# Designing a nanobody against the lectin ELEL-1

The target is L-rhamnose-binding lectin ELEL-1 isoform X1 from Aethina tumida.

Target sequence (possibly one domain): MLYQIIVVFMLIHILAADDGKHSFIAQEMKICENQKNAILCPTNMIIKIVSAVYGKSGPDEICGSKANVQCFAAEALPIVFEICDGKNRCELEASNKIFGDPCEGIPKHLRVSYTCQFLWLDQRFKSDKENF

Starting nanobody, numbered sequentially rather than by an antibody scheme: DVQLVESGGGLVHPGGSLRLSCAASGRTDSLKVMGWFRQAPGKDREFVAAILLITGRPYYADSVQGRFTISRDNDKNSVYLQMNSLKPEDTAVYYCAASDSLLGFLGGRVDPYWGRGTQVTVSS

A model of the two together, with the target as the first chain:
């Protein structure tokens, strides 16, 4: 029986989907356009990016935008993954400079979903890297 | 540690082109971004260009956008700066830099690994 305690920002009961890995509930961070924030995992844990979307979707007001549109930057996930994956802490800026502008004139935001995982689990998959 | 070696600087006429190279060696596996800064005499060092090493996404200072192109060759742990349509105000020492932080790199307030620099001079 797996009873796990998420030791990041909330007390939530979590079941990891992957056999042989420790996982926590995916956490979500929303960053309004032109703002910065940072993902921080507990000591000895690293960031695993689950999803990332930069843009605006749907009719709901988000970050002061009531625009009912469907737009997102195609490279948001690869960029956030490269910046953050495998790090204990990473800084993110929700800006057109970083991600490109998927819809001009529409106030946008970055929404990132991530988990924190123990460092030793990740080392099994990175031991063979010789270059960048 | 990481070592960065620049090459390709020189003297060129206005409107001309140069290609800078930077080879990285040592403990490069943690690097996320490489790129270029420059410093003209009497001025602060300024950001020129950066590239994310996995995705290849480039970033440019406004003053060089459209004239300079950054690229990478991951097999050689190298990045390149193709500089076209050069102007006298591009005259500077160009420094290769590498970091694990994109935002620190783009903000110009970062503690990256630095190369020794290569002189670029644009004059008649």

Every structure and outcome here comes from prediction, and no binding has been measured.

## 1. Leu52 to Arg and Tyr59 to Asn

The first design changes two CDR2 residues of the starting nanobody, the initial parent sequence. Leu52 rests against Ile79 and Glu82 on a target helix, while Tyr59 lies against target Ile98 and hydrogen-bonds to its backbone.

The design ranks far worse, and no reliable binding pose emerges. A charge beside Ile79 or the loss of the ring against Ile98 could be responsible, but the two effects cannot be separated.

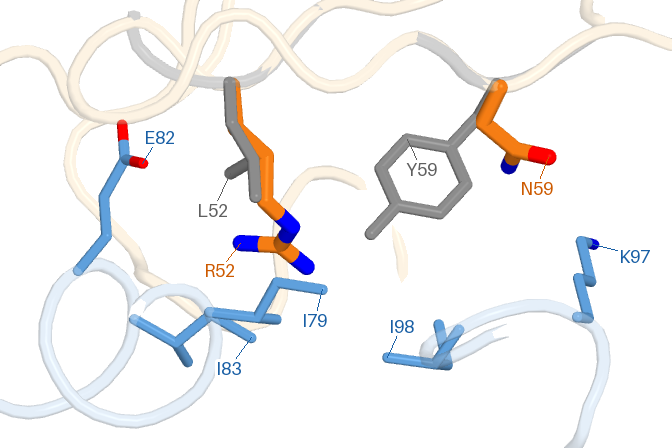
Leu52 to Arg and Tyr59 to Asn on the parent's pose, with old side chains gray, new ones orange, and target residues including Ile79, Glu82 and Ile98 blue. Dashes in these pictures mark polar contacts in a single prediction; the description keeps to bonds found in a majority of the models.

## 2. Ile54 to Gln

In CDR2, Ile54 touches target Glu82 and also hydrogen-bonds to it through the nanobody backbone.

Glutamine is predicted to be very harmful, leaving the nanobody's placement uncertain. It could in principle form the same backbone bond, so the contacts offer no clear explanation.

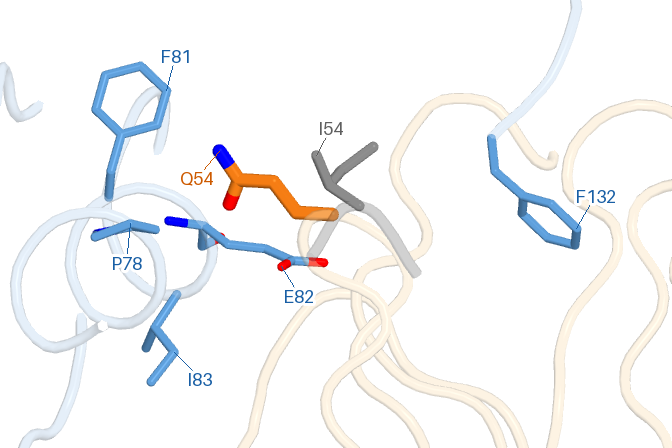
Ile54 to Gln on the parent's pose, near target Phe81, Glu82 and Phe132.

## 3. Thr55 to Ser and Leu103 to Tyr

Thr55 in CDR2 contacts target Pro78 and Glu82, hydrogen-bonding to the latter through both backbone and side chain. Leu103 in CDR3 sits against target Ile98 and the strand residues Glu91, Leu92 and Glu93.

This pair ranks much worse than the parent sequence and gives no dependable pose. Serine removes a methyl group that may help packing, and tyrosine may be too large to fit against the strand. Either could be the cause.

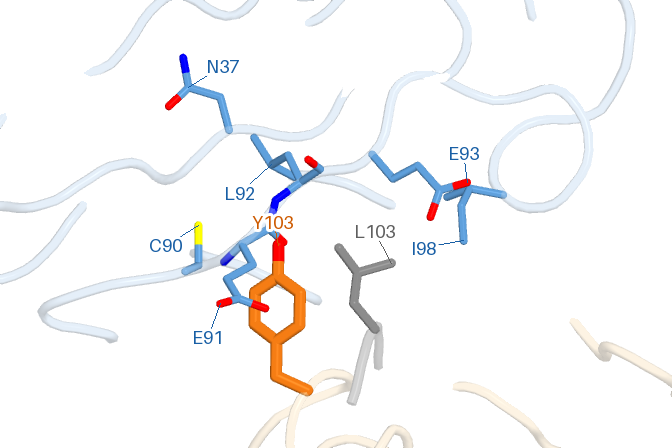
Leu103 to Tyr on the parent's pose, beside target Glu91, Leu92, Glu93 and Ile98.

## 4. Ile54 to Lys

This change puts a positive charge in place of the nanobody's Ile54, which packs against the acidic target Glu82 and makes a backbone hydrogen bond to it.

The design ranks far worse, with no trustworthy model of the interface. An opposite charge near Glu82 is apparently not enough in this parent, though the cause of the drop is unclear.

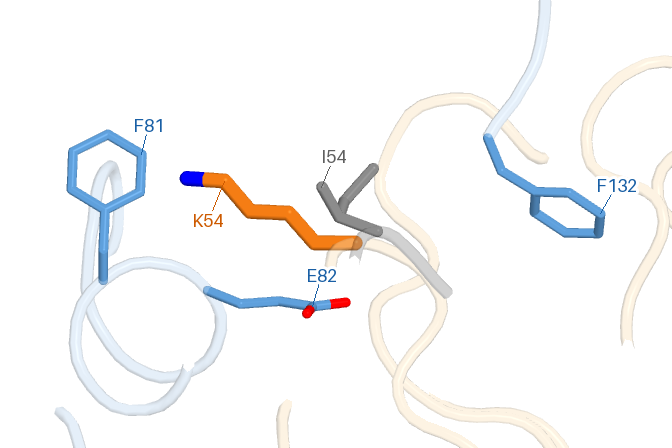
Ile54 to Lys on the parent's pose, with target Phe81, Glu82 and Phe132.

## 5. Leu52 to Ile and Val110 to Thr

The nanobody's Leu52 lies against target Ile79 and Glu82, whereas Val110 in CDR3 has no consistent contact with the target.

Together the changes are predicted to be strongly harmful, and the pose becomes uncertain. Isoleucine branches closer to the backbone and may fit the helix poorly, although an indirect effect of Thr110 on CDR3 is also possible.

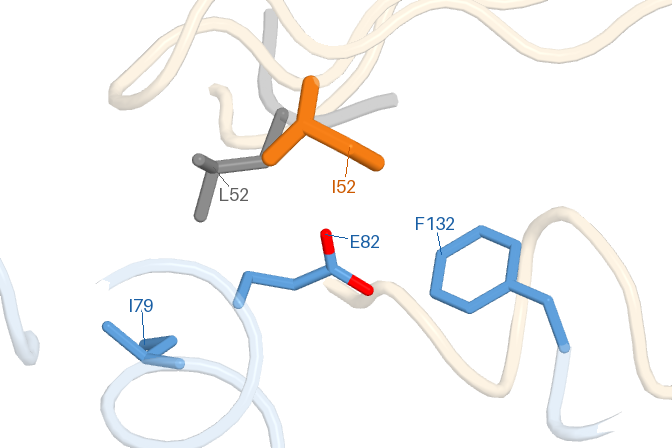
Leu52 to Ile, with target Ile79, Glu82 and Phe132.

## 6. Leu52 to His and Leu53 to Trp

Two adjacent CDR2 leucines become aromatic. Leu52 touches target Ile79 and Glu82, while Leu53 meets target Phe132 and bonds through its backbone to Glu82.

The result ranks far worse and cannot be placed reliably on the target. One or both rigid rings may distort the loop where it holds Glu82.

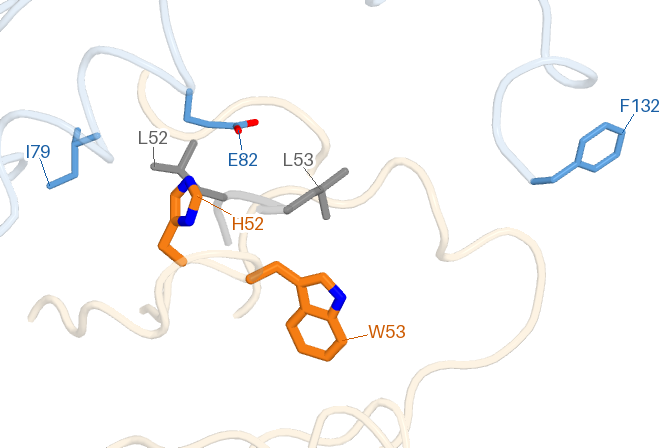
Leu52 to His and Leu53 to Trp, with target Ile79, Glu82 and Phe132.

## 7. Thr28 to Leu and Tyr59 to Trp

Thr28 in CDR1 only grazes target Phe132. The nanobody's Tyr59 both packs against target Ile98 and hydrogen-bonds to its backbone.

This combination is predicted to be very harmful and yields no convincing pose. Tryptophan is larger than tyrosine and lacks its hydroxyl, which may cost the bond to Ile98, but Leu28 could also contribute.

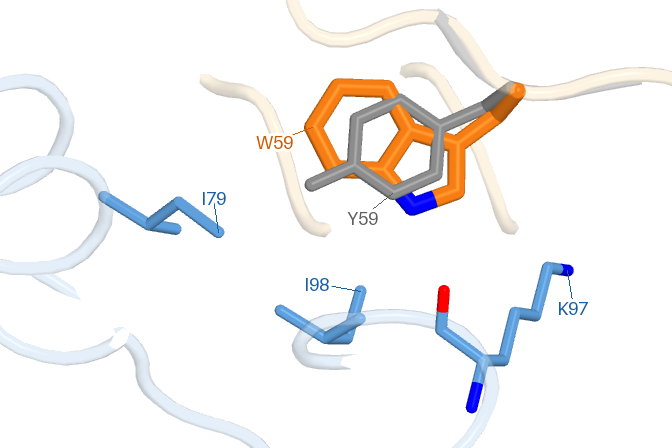
Tyr59 to Trp on the parent's pose, with target Ile79, Lys97 and Ile98.

## 8. Thr55 to Val

Valine keeps the branched shape of the nanobody's Thr55 but swaps its hydroxyl for a methyl. The threonine touches target Pro78 and Glu82, with backbone and side-chain hydrogen bonds to Glu82.

The design ranks better and becomes the parent sequence. Val55 loses the side-chain bond, keeps the other contacts and also reaches target Ile79. Nearby, nanobody Arg57 gains a hydrogen bond to the backbone of target Ile98. Nonpolar packing on Pro78 and Ile79 seems to be worth more here than the hydroxyl.

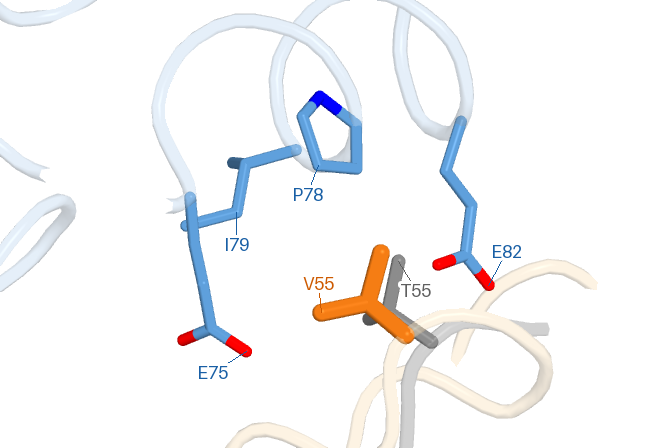
Thr55 to Val, with target Glu75, Pro78, Ile79 and Glu82.

## 9. Leu52 to Met

Flexible, unbranched methionine replaces the nanobody leucine that sits on target Ile79 and Glu82.

Compared with the new parent sequence, this ranks far worse. Met52 still touches both residues, so the contacts do not explain the drop. Leucine's shape may simply fit more snugly.

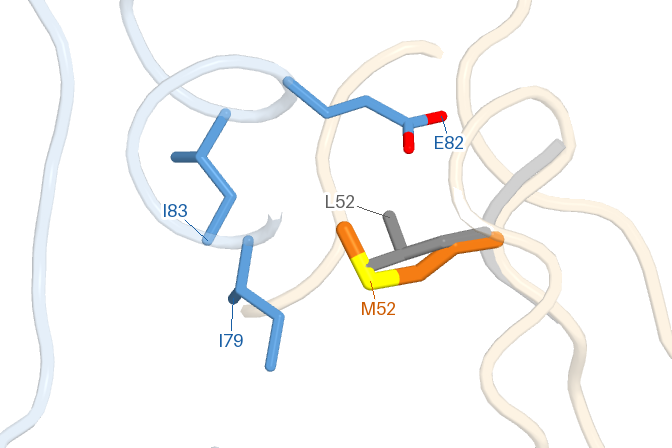
Leu52 to Met, with target Ile79, Glu82 and Ile83.

## 10. Leu52 to Glu and Arg57 to Trp

In CDR2, Leu52 contacts target Ile79 and Glu82. Arg57 forms a salt bridge with target Glu75, leans on Ile79 and bonds to the backbone of Ile98.

The changes are predicted to be severely harmful, and no reliable pose remains. Glu52 may repel target Glu82, and Trp57 cannot form the salt bridge, so either may be to blame.

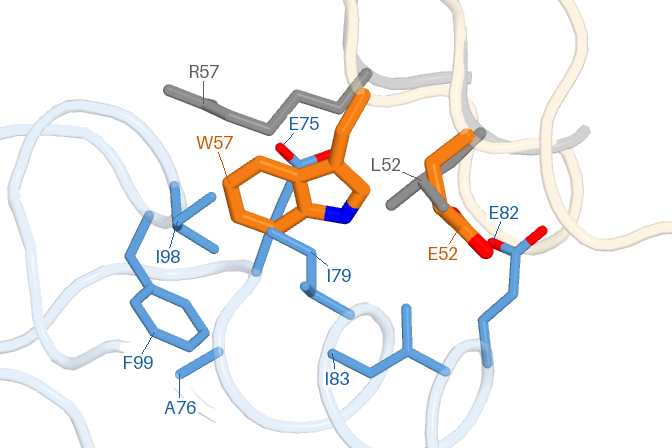
Leu52 to Glu and Arg57 to Trp on the parent's pose, near target Glu75, Ile79, Glu82 and Ile98.

## 11. Leu52 to Ile

Isoleucine now replaces the nanobody's Leu52 with no accompanying change, altering only the branching of the side chain that meets target Ile79 and Glu82.

The design ranks much worse, and its placement is uncertain. Since the two residues match in size and are similarly hydrophobic, this position probably selects for shape.

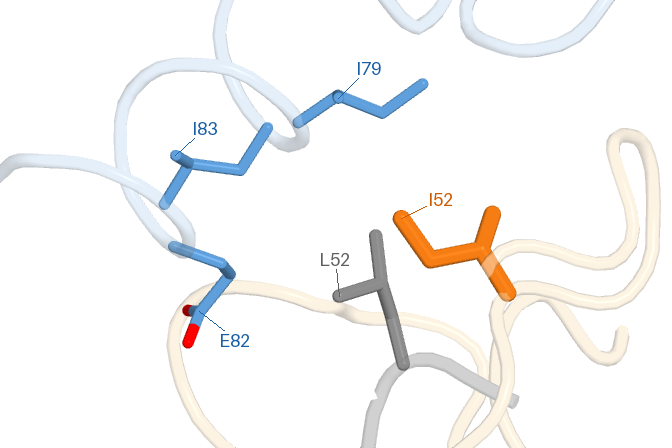
Leu52 to Ile, with target Ile79, Glu82 and Ile83.

## 12. Leu52 to Phe

Here a larger, flat hydrophobic side chain replaces the nanobody's Leu52 next to target Ile79 and Glu82.

Phenylalanine is predicted to be very harmful and gives no dependable pose. The ring may crowd the helix, consistent with a space closely matched to leucine.

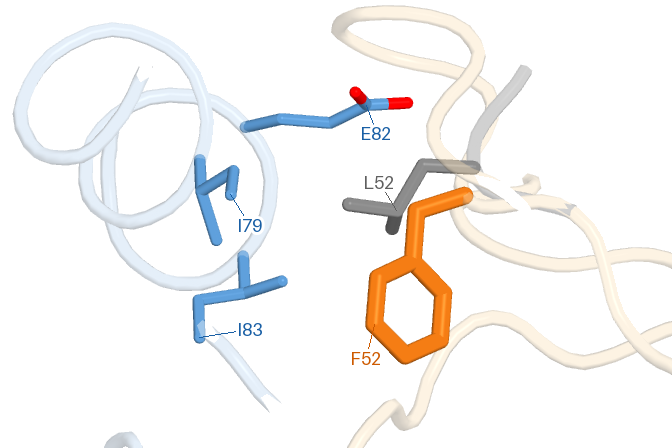
Leu52 to Phe on the parent's pose, with target Ile79, Glu82 and Ile83.

## 13. Lys32 to Arg

Lys32 in CDR1 makes only slight contact with target Glu82, and arginine preserves its positive charge.

This change is predicted to be helpful and joins Val55 in the parent sequence. Arg32 hydrogen-bonds to the backbone of target Glu82 and Asp85 and rests against Lys87. Its broad guanidinium group probably suits the spot where the helix gives way to a loop, because it can span neighboring carbonyl oxygens.

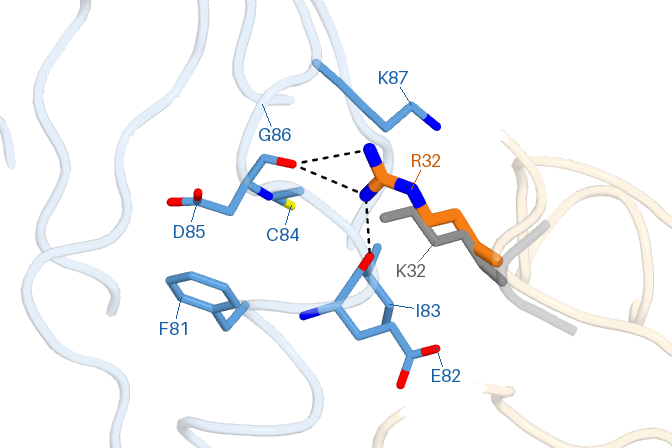
Lys32 to Arg, near target Glu82, Asp85 and Lys87.

## 14. Thr28 to Ser

In the current parent sequence, Thr28 of CDR1 lies against target Phe132. Serine removes its methyl group.

The change is predicted to be harmless, ranking about the same, and is not carried forward. Ser28 has no lasting target contact, which suggests that this touch on Phe132 contributes little.

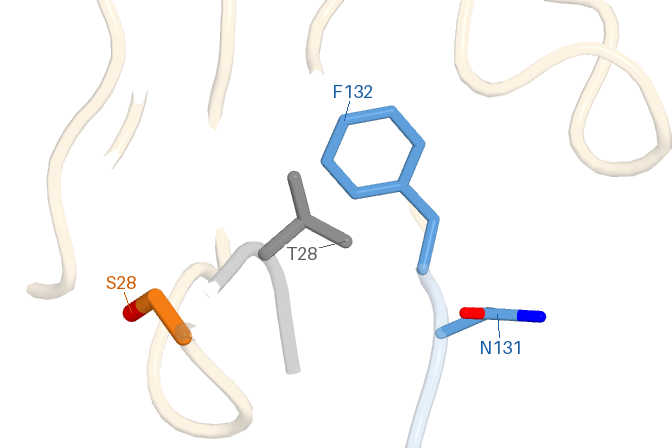
Thr28 to Ser, with target Asn131 and Phe132.

## 15. Asp29 to Phe and Ile54 to Arg

Asp29 in CDR1 just brushes target Lys129. Ile54 in CDR2 contacts target Glu82 and bonds to it through the backbone.

The design ranks better, and both changes are kept. Phe29 lightly touches target Lys129 and Asn131, Arg54 retains the contacts with Glu82, and nanobody Arg57 now also meets target Phe99.

These contacts do not clearly explain the gain, and neither change can be credited alone. Charge is an incomplete explanation, since Arg54 shows no salt bridge and lysine here ranks far worse in an earlier parent.

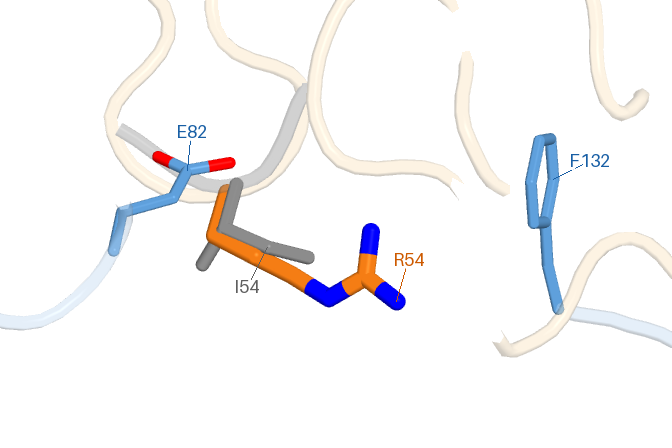
Ile54 to Arg, with target Glu82 and Phe132.

## What the target wants from a binder

Design 15 is the best overall and ranks far better than the start, with a confidently predicted interface. It carries Asp29 to Phe, Lys32 to Arg, Ile54 to Arg and Thr55 to Val.

Final sequence: DVQLVESGGGLVHPGGSLRLSCAASGRTFSLRVMGWFRQAPGKDREFVAAILLRVGRPYYADSVQGRFTISRDNDKNSVYLQMNSLKPEDTAVYYCAASDSLLGFLGGRVDPYWGRGTQVTVSS

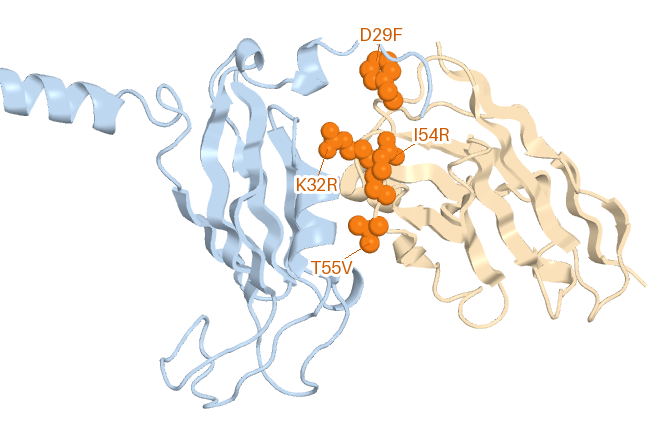
The final complex, with the target pale blue, the nanobody pale orange and side chains that differ from the start as orange spheres.

The predictions favor a CDR2 fitted closely to the target helix around Ile79 and Glu82, with the backbone of nanobody residues 53 to 55 hydrogen-bonding to Glu82. They prefer leucine at 52, nonpolar valine at 55 and, in CDR1, arginine at 32 to reach the target backbone at the helix end.

Around this core, nanobody Arg57 pairs with target Glu75 and joins Tyr59 in bonding to the backbone of target Ile98. In CDR3, Asp100 bonds through its backbone to target Lys87, Leu102 covers Ile83, and Leu103 covers Ile98 and the strand from Glu91 to Glu93. Nanobody Arg109 forms a salt bridge with target Glu91, though it lies near the like-charged Lys36. None of these nanobody positions is changed alone, so their requirements are less certain.

The predictions argue most strongly against replacing Leu52, even with similar hydrophobic residues. At position 54 they disfavor glutamine or lysine as single changes, and arginine has support only alongside Phe29 in a nanobody already carrying Arg32 and Val55.